Substitutions in a minibinder against a gammaproteobacterial DUF4390 protein

The target was a DUF4390 domain-containing protein from Gammaproteobacteria.

Target sequence: MGFIMPSCLKHKRLGIITLLFSLSSQQVCSAEFAASIPHVNITLQGSNHELNADIVYRLSPIAKEALENGIPLNWSVHIKIQQAGIFYDTTITESILSYQMQNHALLNLYSVEQAEPSSKNMFSSLTAALNYMSTLRNFHLIDQRLLQSGIKYLVAIRIQFNRETLPTPLRPMSYFNPQWALSSPWTLWQLQN

Starting minibinder sequence: MTRREKILEEMRDNVADMPGPIKEAFLKVIDALKDFNDLPTIKFQIRNFEYMYEENKDEMTDEGRERFREFIENFKELYELVKEQQ

This is the structural model for those sequences.
């Protein structure tokens, strides 16, 4: 770290560059709070391909503290079906599941709210609330009769933490602080047809 | 000029010499505070800047530390102003 302090440093730009570098060098640690999708199983029920998935959310200290201060946190689960290509993959369908978690301090409860279908569920602990968002079961992907024989299809899944739903004073710094790096990378599974 | 507007302008002055990308982020925070009145969120953001200061103070210049501390103190003054108006 010290060897990266540029000579322009001495007054202000070094301090700010060092600040940004310190946040960036914690990016090896930014995977520390990234969500992940450790298990995916795609089954065929009749002609319907169904997705089953396990999701792991890893809340950082700043994210937990935001919840304790009544700040809602929003995630979306992105599920794409892609036709594989030599140069690039083409998206055929996309589904998005949205979750809002909130701490209700006066009730000592956490809520998880979904938009479609509209629901709100209450939990006595953060762990229980996260577990509710951690599973997909029998999620409809696509009717197999819409798939062409001899074509490779992929299922791409990503967990996205939605920084733009944070209260406005928090948004600018959420792009600099690695503790807000709560999303997952895209992960790919081959769809068998 | 309202007292709120004065505090925000002092906060802009505190960050005026920061380099491009970080300055723009701080200015966006300040701009968001023009009409924002949720006290728990304001308090949380002040604490986040206190953590940023402590994490980085040894790598700042003396002037940079002083301006950052002034920024935090002005932010705290804004918190108290919003609290008085509730």
């Amino acid at each position: 770290m010290g060897f990266i302090m540029p000579s322009c440093l001495k007054h202000k730009r070094l301090g700010i560059i060092t600040l940004l570098f310190s946040l960036s060098s914690q990016q090896v640690c930014s995977a520390e709070f990234a969500a992940s999708i450790p298990h995916v199983n795609i089954t065929l029920q009749g002609s319907n391909h169904e997705l089953n998935a396990d999701i792991v959310y890893r809340l950082s200290p700043i994210a937990k503290e935001a919840l304790e201060n009544g700040i809602p946190l929003n995630w979306s689960v992105h599920i794409k079906i892609q036709q594989a290509g030599i140069f690039y993959d083409t998206t055929i369908t996309e589904s998005i599941l949205s979750y809002q978690m909130q701490n209700h301090a006066l009730l000592n409860l956490y809520s998880v709210e979904q938009a479609e279908p509209s629901s709100k569920n209450m939990f006595s602990s953060l762990t229980a609330a996260l577990n509710y968002m951690s599973t997909l079961r029998n999620f409809h992907l696509i009717d197999q009769r819409l798939l062409q024989s001899g074509i490779k299809y992929l299922v791409a899944i990503r967990i996205q933490f939605n920084r733009e739903t944070l209260p406005t004073p928090l948004r600018p710094m959420s792009y600099f602080n690695p503790q807000w790096a709560l999303s997952s990378p895209w992960t790919l599974w081959q769809l068998q047809n | 000029m309202t007292r709120r507007e004065k505090i925000l302008e002092e906060m802009r002055d505190n960050v005026a010499d920061m380099p491009g990308p970080i300055k723009e982020a701080f200015l966006k925070v300040i701009d968001a505070l023009k009409d924002f009145n949720d006290l728990p969120t304001i308090k949380f953001q002040i604490r986040n800047f206190e953590y940023m200061y402590e994490e980085n103070k040894d790598e700042m210049t003396d002037e940079g530390r002083e301006r950052f501390r002034e920024f935090i103190e002005n932010f705290k003054e804004l918190y108290e102003l919003v609290k008085e108006q509730q």

All structures and changes in binding described here were predicted by computation, and none was measured.

The first design carried N48L, in the binder's third helix, and was superior to the starting sequence by the score. Both Asn48 and Leu48 lay against target Ile62, but leucine offered that aliphatic side chain a nonpolar partner in place of an amide. Binder Phe44 also reached target Trp180, while binder Tyr51 met target Glu65 and formed a hydrogen bond with it. A better hydrophobic match may have settled this helix against the target. The design became the parent, the sequence on which further substitutions were made.

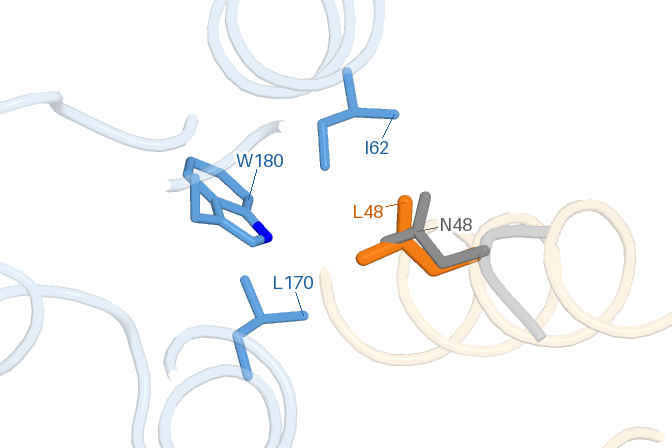
N48L with target Ile62, Leu170 and Trp180, showing the old side chain in gray, the new one in orange and target residues in blue. In every panel, a dashed line is a polar contact in that particular model; a bond that most other predictions lack is treated as absent in the text.

I22L, in the second helix, made no appreciable difference to predicted binding. Ile22 had only grazed target Leu19, Leu20, Met173 and Phe176, whereas Leu22 rested against Leu20. The two isomers have the same bulk and similar hydrophobicity, so one firmer contact may simply have replaced several faint ones. The parent was kept.

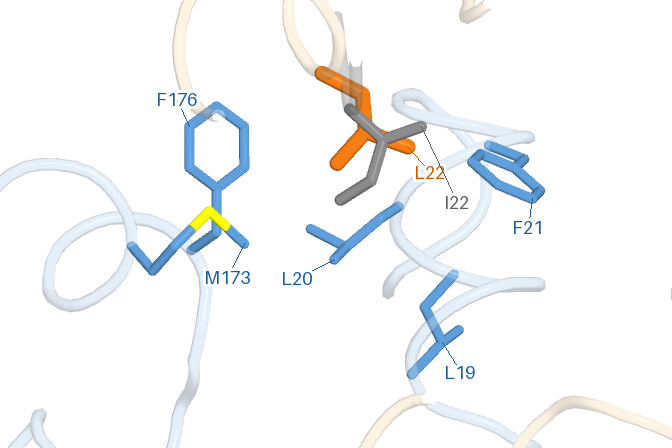
I22L with target Leu19, Leu20, Phe21, Met173 and Phe176.

The third-helix substitution M52F was predicted to be harmless, though it offered no advantage. Met52 contacted target Met173, and Phe52 kept that contact while also reaching target Leu19. This nonpolar patch appeared to accept either a flexible thioether or an aromatic ring. Met52 was retained.

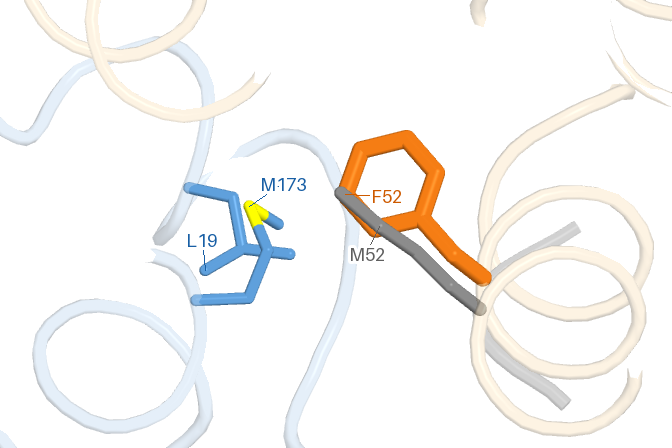
M52F with target Leu19 and Met173.

F36D, in the loop between the second and third helices, brought a large predicted loss. Phe36 had lain against target Pro167 and Pro169; with Asp36, the binder could no longer be placed on the target with confidence. Aromatic rings associate well with proline rings, whereas a short, charged carboxylate favors water. Losing this nonpolar cover probably removed an anchor of the interface, and the substitution was discarded.

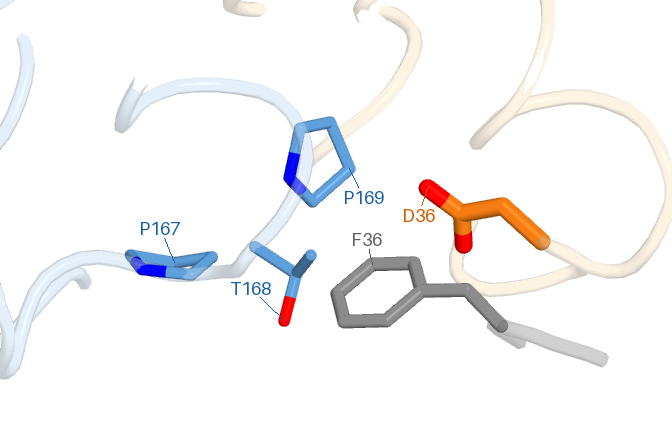
F36D with target Pro167, Thr168 and Pro169.

R67G, in the fourth helix, was predicted to be helpful. Neither Arg67 nor Gly67 made a persistent contact with the target, but the binder changed position and its Pro21 came to lie against target Phe176. The contacts at position 67 did not explain the gain, and glycine usually destabilizes a helix. Removing a long, positively charged side chain may have acted indirectly, through the new placement. This design, carrying N48L and R67G, became the parent.

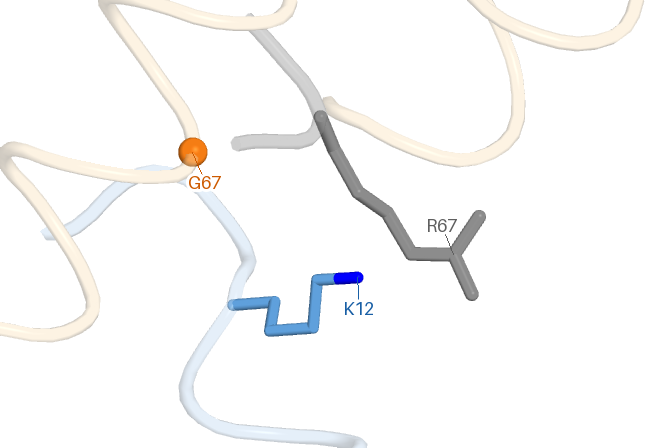
R67G with target Lys12.

The design with V29F, in the second helix, was markedly inferior by the score. Val29 had sat against target Pro172, whereas Phe29 met target Pro169 and the binder was displaced. Along the same helix, binder Pro21, Ile22 and Ala25 lost their contacts with target Phe176, Met173 and Pro172, respectively. The ring was probably too large for the space and pried the helix away from its partners. Val29 was kept.

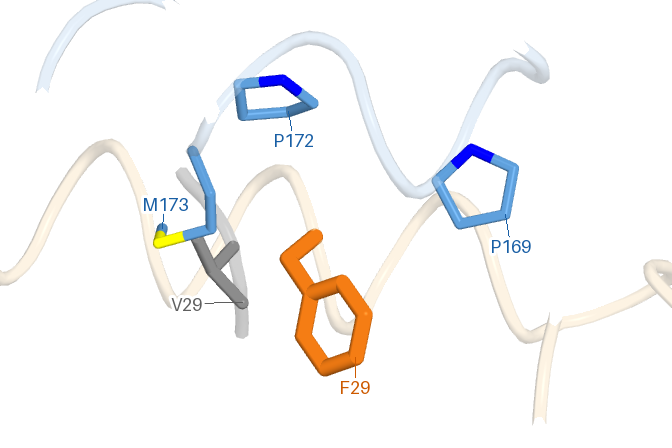
V29F with target Pro169, Pro172 and Met173.

With P19M, in the loop preceding the second helix, the score was essentially unchanged. Pro19 had touched target Leu20, while the longer, more flexible Met19 found no stable partner on the target. That contact therefore seemed to contribute little. The substitution was not carried forward.

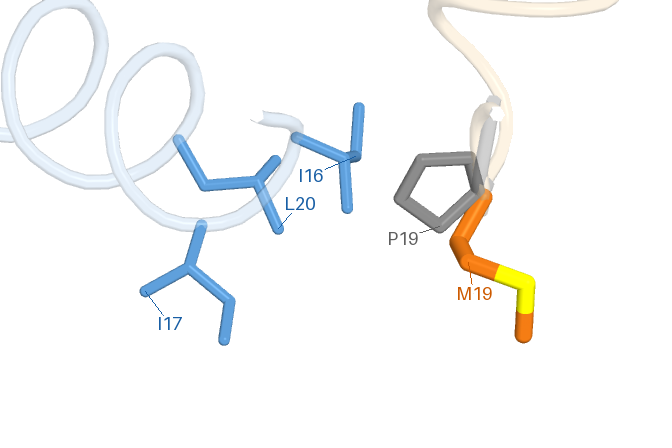
P19M with target Ile16, Ile17 and Leu20.

F49L, in the third helix, was predicted to be harmful. Phe49 had contacted target Met173, but Leu49 did not engage the target consistently, and binder Met52 lost its hold on Met173 as well. Methionine interacts favorably with aromatic rings, and leucine, although hydrophobic, presumably lacked the reach and flat face needed to maintain this cluster. The parent kept Phe49.

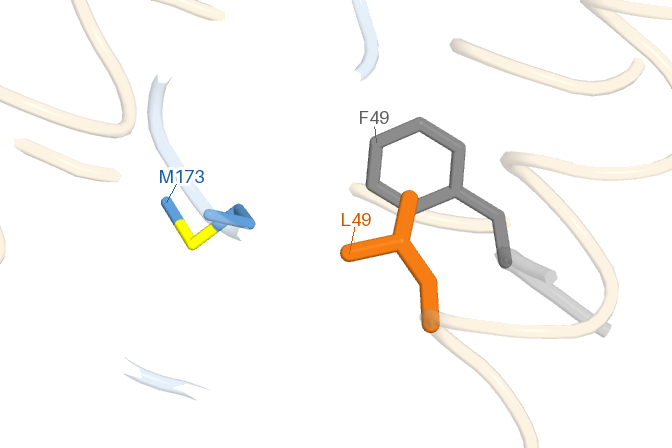
F49L with target Met173.

A large predicted loss followed F44W, also in the third helix. Phe44 had been surrounded by target Ile62, Glu65, Ala66, Ile71, Leu170 and Trp180, whereas the Trp44 design yielded no reliable model of the complex. Since aromatic character was preserved, the likeliest cause was the larger indole failing to fit a mostly nonpolar pocket that phenylalanine already filled. The design was set aside.

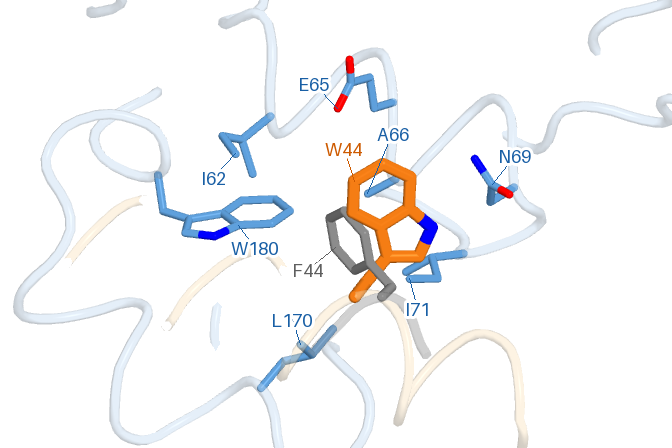
F44W with target Ile62, Glu65, Ala66, Asn69, Ile71, Leu170 and Trp180.

E59N, near the end of the third helix, was neutral by the score. Glu59 had only brushed target Thr18, and Asn59 made no lasting contact. The shorter side chain and loss of negative charge apparently mattered little at this edge of the interface. The parent was unchanged.

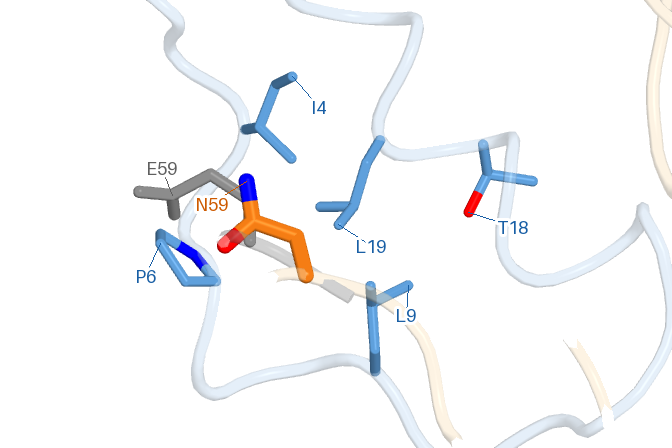
E59N with target Ile4, Pro6, Leu9, Thr18 and Leu19.

A16V, in the first helix, gave neither a predicted gain nor a loss. Ala16 had lain beside target Arg13, in a loop, but the branched Val16 had no regular partner. Elsewhere, binder Leu33 came into contact with target Pro169. These differences either offset each other or were both minor, and Ala16 was retained.

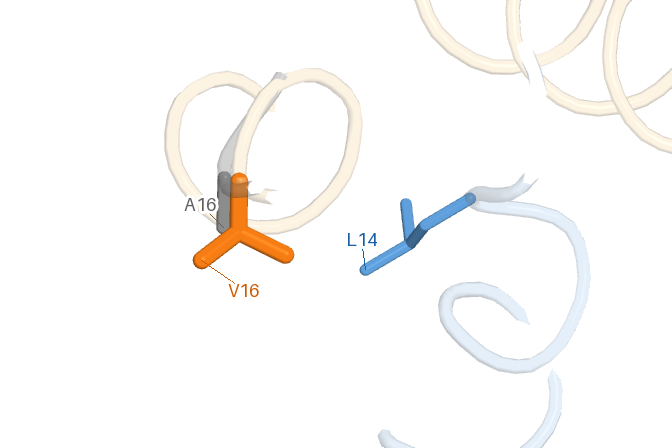
A16V with target Leu14, the old binder being superimposed on the new pose.

I22L was examined again, now in the parent containing Gly67, and again scored level with its parent. Here Ile22 was seated against target Leu20, Met173 and Phe176. Leu22 preserved the contacts with Met173 and Phe176 and exchanged Leu20 for target Leu23, while binder Leu33 reached target Pro169. The results in both backgrounds suggested that this hydrophobic surface was indifferent to where the side chain branched. Ile22 stayed.

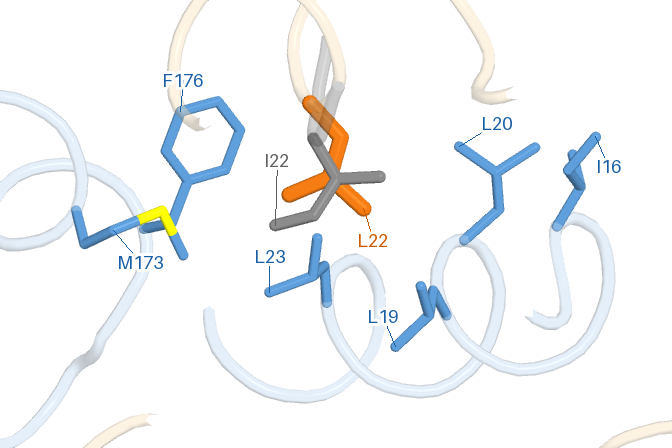
I22L with target Ile16, Leu19, Leu20, Leu23, Met173 and Phe176.

The first-helix substitution N14I was predicted to be harmless. Asn14 and Ile14 each made only glancing contact with target Arg13. Unlike position 48, this site apparently faced no nonpolar surface that could reward replacing an amide with a hydrocarbon. The substitution was not adopted.

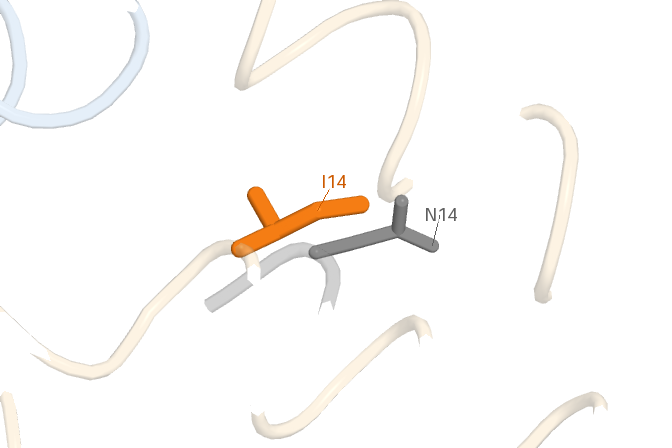
N14I, with no target residue near enough to be drawn.

V15L, at the adjacent position, left predicted binding about where it was. Neither Val15 nor Leu15 engaged the target steadily, so the extra carbon probably added little to the interface. Contact between binder Leu33 and target Pro169 appeared here too, once more without an accompanying gain. The parent was retained.

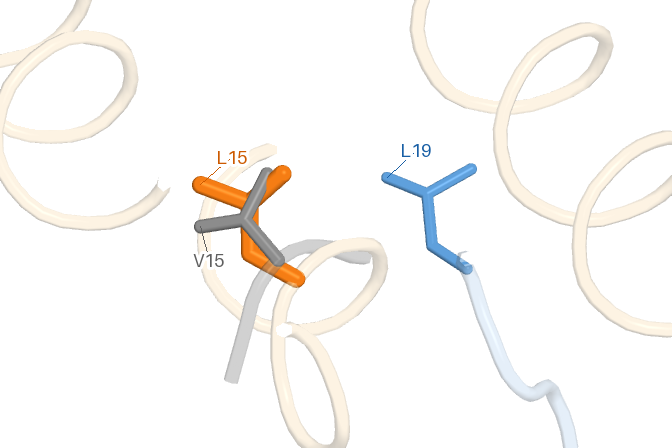
V15L with target Leu19, the old binder being superimposed on the new pose.

Q45D, in the third helix, was predicted to be strongly harmful. Gln45 had formed a hydrogen bond to the backbone of target Pro169 and leaned against target Leu170. Asp45 still touched both residues, but the hydrogen bond was gone and the binder moved. Binder Arg47 gained a contact with target Glu65, while binder Pro21, Ala25 and Tyr51 lost their packing against target Phe176, Pro172 and Glu65, respectively. Proline has no backbone NH, so the glutamine amide presumably donated to its carbonyl. Aspartate is shorter and ordinarily cannot donate such a bond, and its charge was probably unwelcome in these nonpolar surroundings. Gln45 was kept.

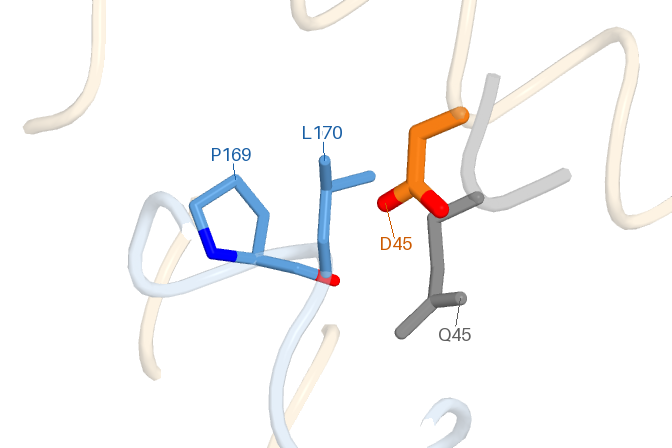
Q45D with target Pro169 and Leu170.

V29T, in the second helix, was indistinguishable from the parent by the score. Val29 had rested on target Pro172, whereas Thr29 lightly touched target Pro169, Pro172 and Met173, and binder Leu33 gained contact with Pro169. Threonine resembles valine in size and branching but replaces a methyl group with a hydroxyl. Taken with the large predicted loss for phenylalanine, this suggested that size mattered more here than strict hydrophobicity. The substitution was not taken up.

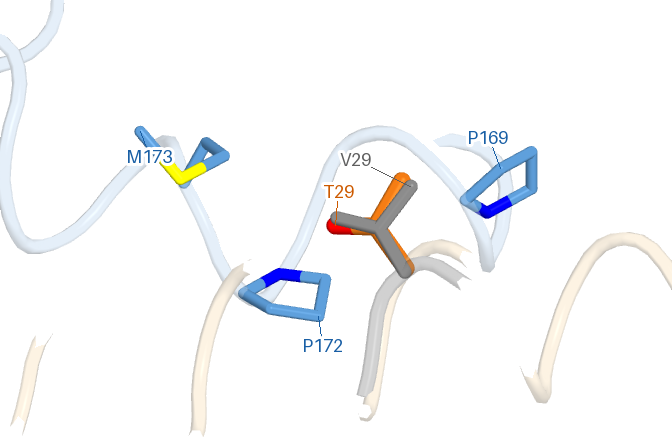
V29T with target Pro169, Pro172 and Met173.

The best design overall thus carried N48L and R67G. It was far superior to the starting sequence by the score, and its interface was predicted with confidence.

Final minibinder sequence: MTRREKILEEMRDNVADMPGPIKEAFLKVIDALKDFNDLPTIKFQIRLFEYMYEENKDEMTDEGREGFREFIENFKELYELVKEQQ

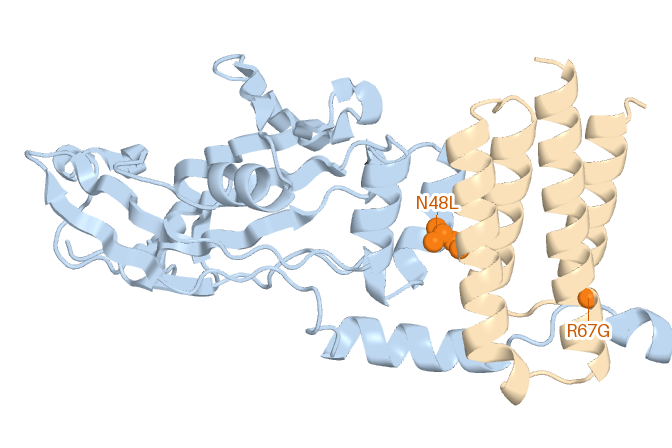
The complete final complex, with the target in pale blue, the binder in pale orange and the residues changed by N48L and R67G as orange spheres.

Taken together, the predictions favored a binder whose second and third helices, with the loop between them, covered the target's largely nonpolar surface from Pro167 to Trp180 and the neighboring site around Ile62. On the binder, they favored phenylalanine at position 44 to fill the pocket, at position 36 to cover target Pro167 and Pro169, and at position 49 to meet target Met173. Leucine was preferred to asparagine at position 48, opposite target Ile62. The favored polar contacts were the hydrogen bond from binder Gln45 to the backbone of target Pro169 and, less certainly because it was not tested alone, that from binder Tyr51 to target Glu65. Position 29 suited a compact side chain such as valine or threonine, while positions 22 and 52 accepted either hydrophobic residue tried. Glycine was favored over arginine at position 67, for reasons that remained unclear, and the substitutions at positions 14, 15, 16, 19 and 59 mattered little. The predictions argued against added bulk at positions 29 and 44, aspartate at positions 36 and 45, and exchanging the aromatic ring at position 49 for a smaller aliphatic side chain.